# Mutating a nanobody against a Methylopila lysozyme inhibitor domain

The starting design was a nanobody set against the β-strands and adjoining loops of a C-type lysozyme inhibitor domain-containing protein from Methylopila. All structures and binding effects here were predicted by a model, and experiments might disagree.

Target: MRRFAKGLVALAAVAGSGCAADVRPSLSPSAELADPVRYACNDGSFLSVRFQGDAADVTMVDGEKARLSRLRATSGVRYAADGYDLWSQGDTATWTAKGSPATACLAT

Starting design: DVQLQESGGGLVQAGGSLRLSCAASGSLLDFAVVGWWRQAPGKEREFVARIVIGRPPLLADSVKGRFTISIDSAENTLALQMNRLKPEDTAVYYCFAFDDDPYWGQGTQVTVSS

Predicted structure:
């Protein structure tokens, strides 16, 4: 019968101030979406567009949805992808759909 | 959940008239736009007429002076009055509503014989 004594390693605890405040990650404003801008176009098209800085989310009359990427523009804001092109300046826009001529639109 | 149902289609002689109606399960005045599109066989869907709520109607050039669009808010129906019909007006006519998403009816056939 015999047992070796085990060494105890004491870690020095640094005494800190005792208050813990939990900062929740959910304080970010992740749920705020910009209200859509609706465009009525001269060819009868109608768009609902959510502008999100570098992107625009477009919902079209046929139920098609497209996410357009921001392009460099000298005036207004312009977005394009997949044959769609939206060039917005104030209350007006030019909309181009795949294979169709550009149409003039007004924000409603 | 929004349902649109067209009625009033049929066969009519050239020069005749038809009135299309569209009933909606929700208030038509709650949409941003309501209107009519049509599609002839083998052709792309074509704009006919619309009302942006709170604004005057817009009609396609091909139907101006012949067609009238209106909302009956008491009956909650969208109407398309079609006068002086031509064979070129033969198509399936679709009721349409849009807020941030589109809603379409199933269509009603209009056939204009010569």
């Amino acid at each position: 019968m015999r047992r070796f004594a085990k060494g105890l390693v004491a870690l020095a605890a640094v005494a800190g101030s005792g208050c813990a405040a939990d900062v929740r990650p959910s304080l970010s404003p992740s749920a705020e979406l910009a209200d859509p801008v609706r465009y009525a176009c001269n060819d009868g098209s109608f768009l609902s567009v959510r502008f999100q800085g570098d992107a625009a989310d477009v919902t079209m009359v046929d139920g098609e949805k497209a996410r357009l990427s921001r392009l460099r523009a000298t005036s207004g804001v312009r977005y394009a992808a997949d044959g769609y092109d939206l060039w917005s300046q104030g209350d007006t826009a030019t909309w181009t759909a795949k294979g169709s001529p550009a149409t003039a639109c007004l924000a409603t | 959940d929004v349902q649109l149902q067209e009625s009033g289609g049929g066969l009519v002689q050239a020069g005749g008239s038809l009135r299309l109606s569209c009933a909606a399960s929700g208030s038509l005045l709650d949409f941003a736009v309501v209107g009519w599109w049509r599609q002839a066989p083998g052709k792309e869907r074509e704009f006919v007429a619309r009302i942006v709520i709170g604004r005057p109607p817009l009609l396609a050039d091909s139907v101006k002076g012949r067609f009238t669009i209106s909302i009956d808010s008491a009956e909650n129906t969208l109407a398309l009055q079609m006068n002086r019909l031509k064979p070129e007006d033969t198509a399936v006519y679709y009721c349409f509503a849009f807020d941030d998403d589109p809603y379409w009816g199933q269509g009603t056939q209009v056939t204009v014989s010569s």

Numbering runs sequentially along each chain, not by an antibody scheme. The binder's CDR3 laid F98 across target F46, L47, S48 and T59 to V61, while its D100 and D101 paired with target R38 and K65. CDR1 touched target R38 and F46, CDR2 reached A40, C41 and T108, and the framework met G44, V61 and D62. This design was the first parent sequence, the best so far against which a mutant was judged.

## V33->K + R50->K

With V33->K + R50->K in place, predicted binding fell sharply. Binder V33 in CDR1 had rested on target F46, while R50 in CDR2 had touched target A40 and hydrogen-bonded to the C41 backbone. The mutant could not be placed reliably. A charge beside F46 may have been costly, but neither mutation was tested alone.

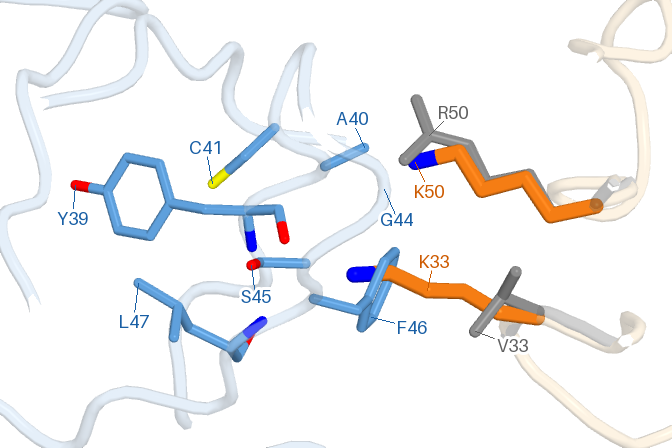
V33->K + R50->K laid onto the parent's pose near target A40, C41 and F46, with old side chains gray, new ones orange and target residues blue. The close-ups each come from a single predicted structure, whose polar contacts are dashed; the description keeps to bonds found in a majority of the models.

## R55->F + P102->A

The model suggested that R55->F + P102->A greatly hindered recognition of the target. Binder R55 in CDR2 had met target T108, and P102 in CDR3 had lain against target V61 and G63. No dependable complex emerged, and either the lost charge or the lost proline rigidity could have contributed.

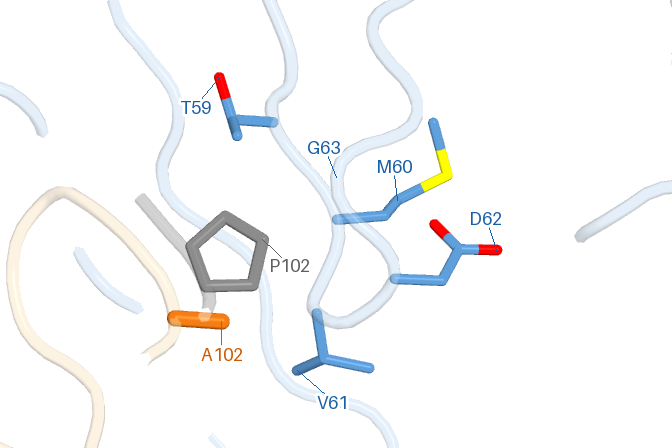
P102->A near target V61 and G63.

## D100->L

Versus the parent sequence, the D100->L mutant was predicted to be the stronger binder. Leucine kept the CDR3 contact with target P36 but gave up aspartate's salt bridge to R38 and hydrogen bond to S48. Binder F98 also left target L47. However, binder D99 traded its backbone hydrogen bond to R38 for a salt bridge, so the neighbouring aspartates may have been competing. This mutant became the parent sequence.

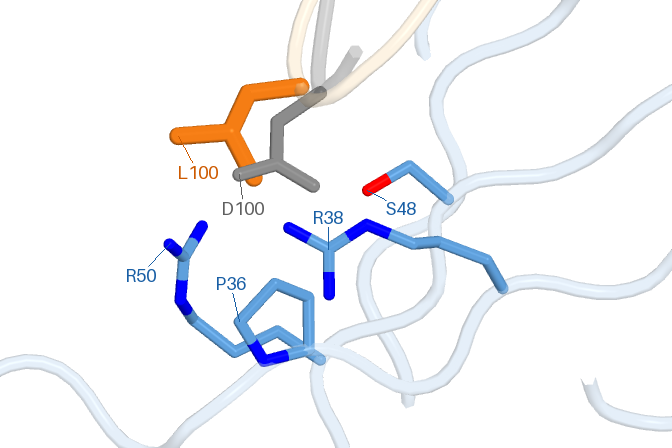
D100->L near target P36, R38 and S48.

## V33->A + L100->D

Once the binder acquired V33->A + L100->D, the modelled complex was much less stable. Aspartate regained its bonds to target R38 and S48. Alanine still touched target F46, but binder R50, V52 and F96 now met that ring as A32 left it, and F98 lost target T59 and M60. The drop exceeded the earlier gain from leucine, suggesting that shrinking V33 carried its own cost.

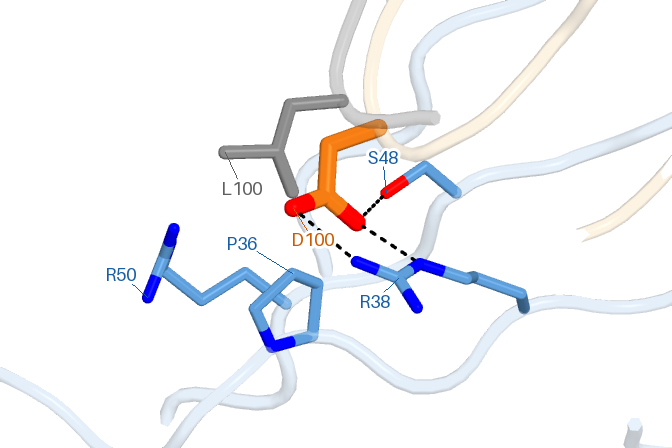
L100->D near target P36, R38 and S48.

## R55->K + D99->W

R55->K + D99->W made the binder's predicted hold far looser. In the parent sequence, R55 touched target T108 and hydrogen-bonded to the A107 backbone, while D99 paired with target R38. Lysine has less reach than arginine, and tryptophan cannot form a salt bridge. With no reliable placement, their effects could not be separated.

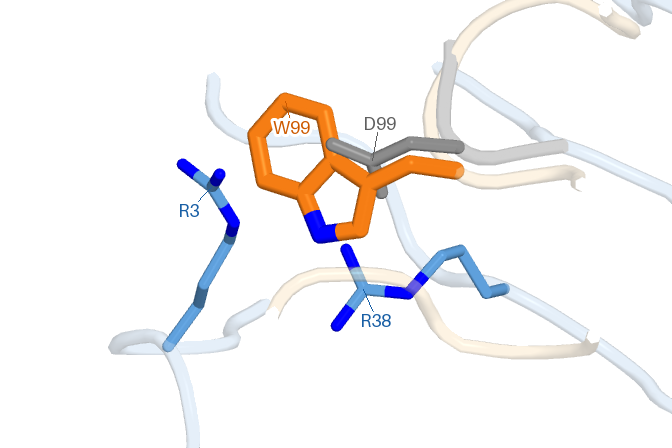
D99->W near target R38.

## F98->I

For F98->I, the model expected binding to fall steeply. The binder's phenylalanine had spanned target F46, S48 and T59 to V61, and the mutant found no convincing position. Isoleucine is also hydrophobic, but being shorter and branched near the backbone, it perhaps fitted this patch poorly.

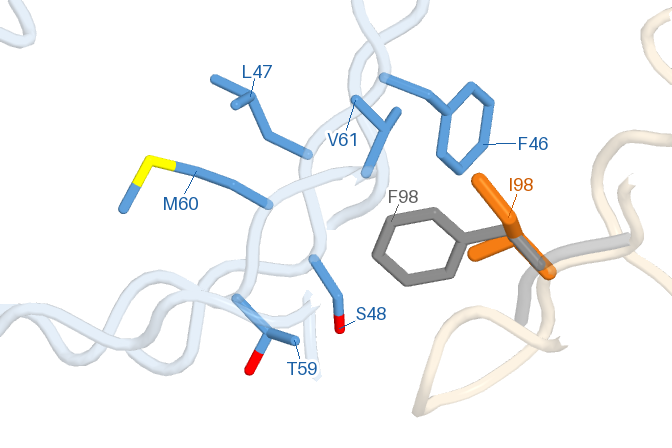
F98->I laid onto the parent's pose near target F46, T59 and V61.

## R55->F

With R55->F alone, computed binding dropped heavily, and the binder's position became uncertain. Phenylalanine could not donate arginine's hydrogen bond to the target A107 backbone. The target's chain end at T108 may also have favored a positive charge nearby.

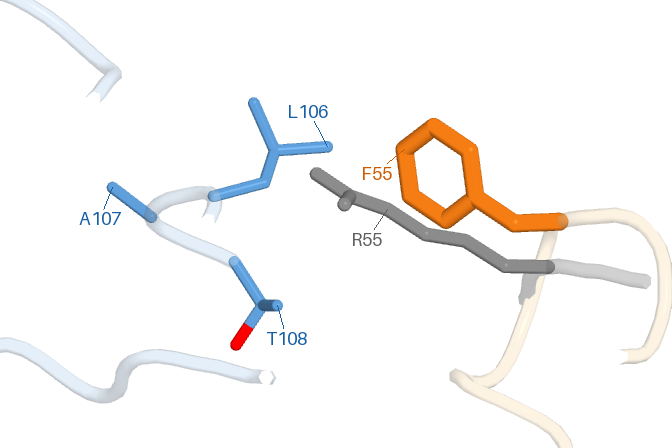
R55->F near target A107 and T108.

## D99->G

The model indicated that D99->G severely impaired recognition, and it offered no trustworthy complex. Glycine removed the carboxylate that had paired with target R38 and may also have made CDR3 too flexible.

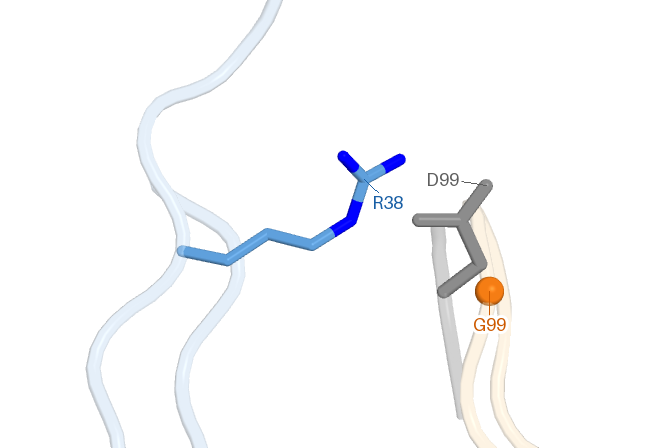
D99->G near target R38.

## I53->P + F98->M

The I53->P + F98->M mutant was predicted to bind far more strongly than the parent sequence. Binder position 53 in CDR2 made no lasting target contact before or after. Methionine kept target F46, T59, M60 and V61 but let go of S48. Its flexible chain may have fitted better, or proline may have steadied CDR2; the contacts did not settle which. Both mutations passed into the new parent sequence.

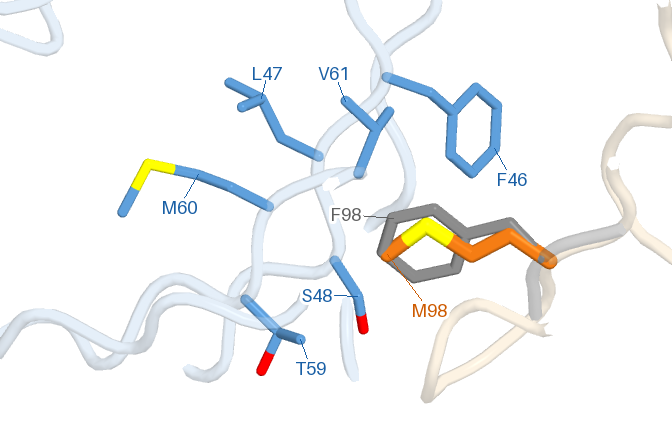
F98->M near target F46, T59, M60 and V61.

## R55->L + P102->G

Given R55->L + P102->G, the complex was predicted to be far less stable. Leucine could not replace the binder's hydrogen bond to target A107, and glycine removed the ring that had rested on target V61 and G63. The model could not settle on an arrangement, and either mutation might have been responsible.

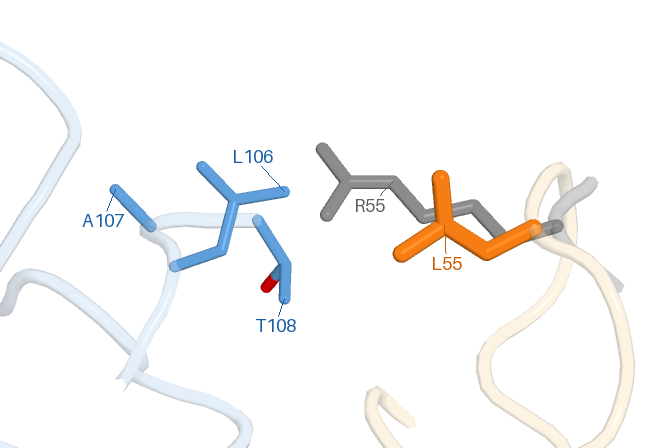
R55->L laid onto the parent's pose near target A107 and T108.

## L100->N

L100->N left the predicted hold about as tight as before. Asparagine kept target P36 and added hydrogen bonds to R38 and S48, which perhaps only repaid the cost of shedding water. Since this neutral counterpart of aspartate was tolerated, charge seemed the likelier problem with D100. The parent sequence kept leucine.

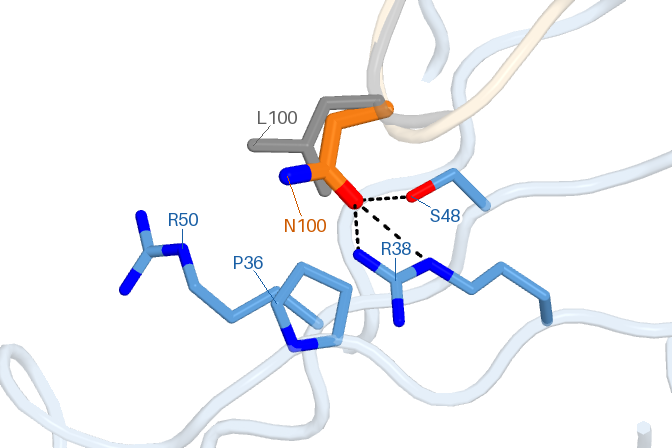
L100->N near target P36, R38 and S48.

## L58->T + F96->Y

For L58->T + F96->Y, binding was expected to fall. Binder L58 in CDR2 had touched target N42, which the shorter threonine no longer did steadily. Tyrosine in CDR3 preserved the contact with target V61. Either the lost contact or a hydroxyl beside a nonpolar surface could have explained the decline.

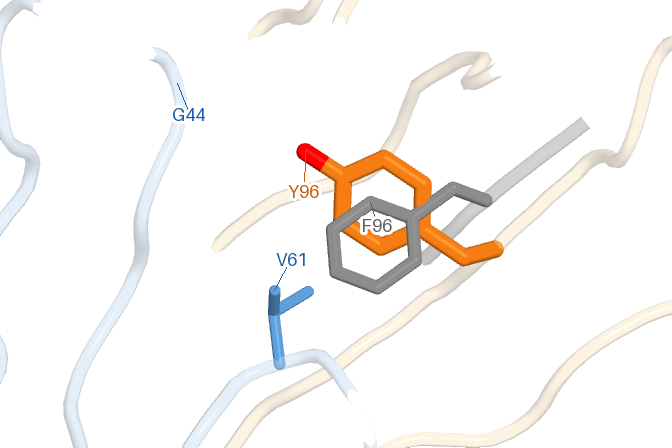
F96->Y near target G44 and V61.

## A32->F

With A32->F in place, predicted binding fell sharply, and no credible complex formed. The binder's small CDR1 alanine had sat against target F46, where there was probably no room for another ring.

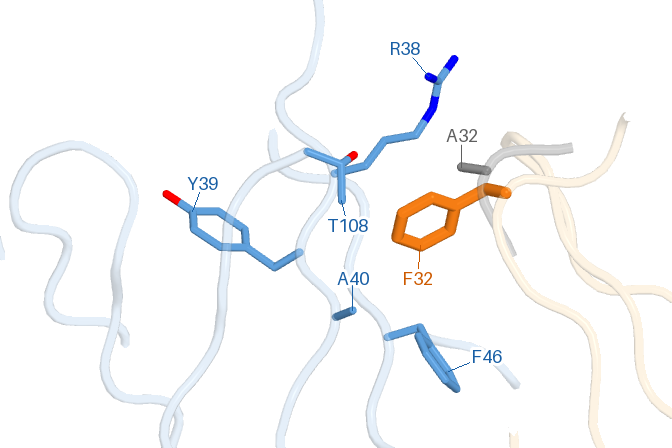
A32->F near target R38, A40 and F46.

## R50->S

The model suggested that R50->S had little effect on recognition. Serine lost the binder's contact with target A40 and its hydrogen bond to the C41 backbone, so these appeared dispensable. That cast suspicion on V33->K in the first mutant, without proving it responsible. The parent sequence kept arginine.

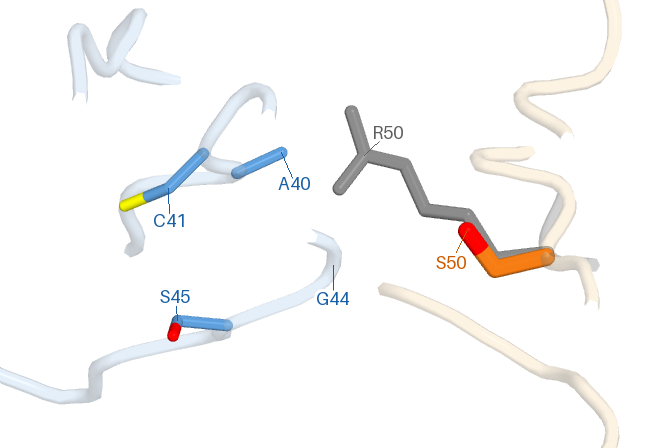
R50->S near target A40 and C41.

## D99->V

Versus the parent sequence, D99->V gave a much weaker predicted binder that could not be positioned with confidence. Valine, like glycine and tryptophan, offered target R38 no negative charge, pointing to the lost salt bridge as the common cause.

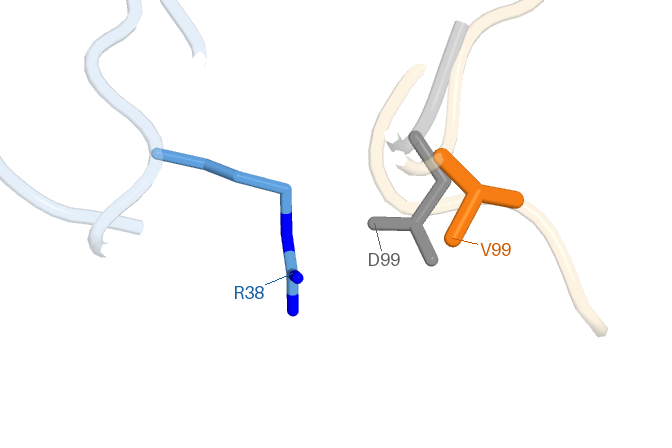
D99->V near target R38.

## D101->G

After D101->G, the modelled complex was much less stable. The CDR3 salt bridge to target K65 vanished, glycine only grazed target T59, and binder R50 slipped off target A40. Losing the charge pair probably mattered, though added loop flexibility may have too.

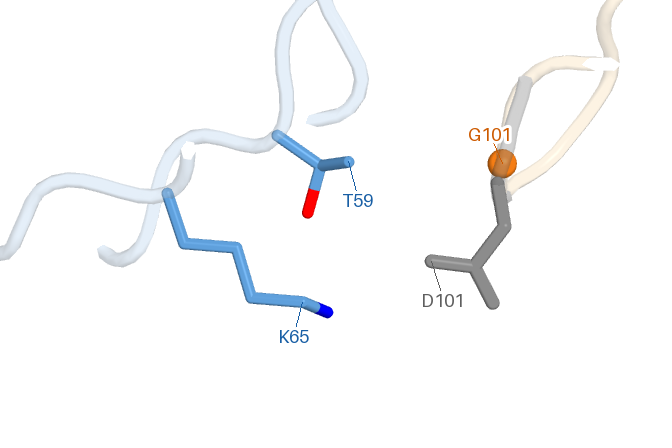
D101->G near target T59 and K65.

## L100->Y

L100->Y made the predicted hold neither clearly tighter nor looser. Tyrosine lay against target R38 as well as P36, while binder M98 lost target M60. The position seemed to accept neutral side chains of quite different sizes, and the parent sequence again kept leucine.

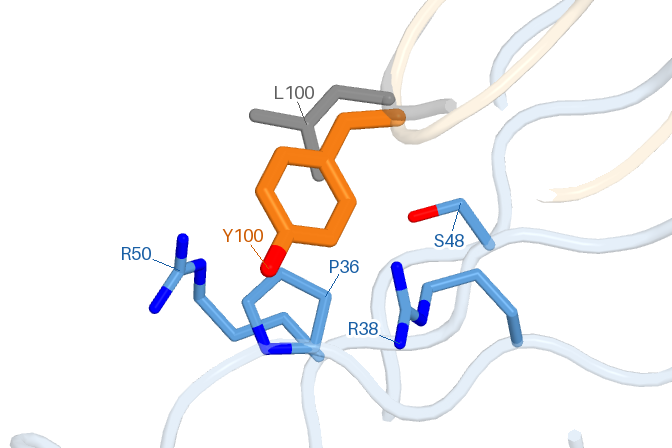
L100->Y near target P36 and R38.

## The final design

The best design carried I53->P + F98->M + D100->L. It was predicted to bind far better than the starting design, with a confidently modelled interface.

Final design: DVQLQESGGGLVQAGGSLRLSCAASGSLLDFAVVGWWRQAPGKEREFVARIVPGRPPLLADSVKGRFTISIDSAENTLALQMNRLKPEDTAVYYCFAMDLDPYWGQGTQVTVSS

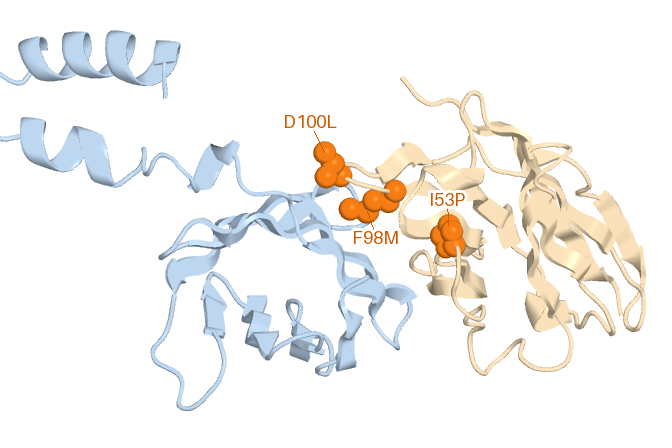
The final complex, with the target pale blue, the binder pale orange and side chains that differ from the start as orange spheres.

## What the predictions favor against this target

The predictions favored nonpolar cover over target F46 and T59 to V61. Binder M98, introduced together with P53, served best, while isoleucine fared poorly. Beside target F46, the binder did best with small A32 and medium-sized V33; bulk at 32 was disfavored, as probably were charge or shrinkage at 33.

Around that patch, the model favored binder D99 facing target R38, D101 facing K65, and R55 reaching A107 and T108. Every mutant that replaced one of these was predicted to bind far worse. Binder L58, F96 and P102 looked worth keeping, though they were only changed alongside other mutations.

Binder position 100 favored a neutral residue over another aspartate, with leucine, asparagine and tyrosine about equal, and binder position 50 tolerated serine. Extra hydrogen bonds at position 100 brought no predicted gain, so added contacts alone were a poor guide to a better design.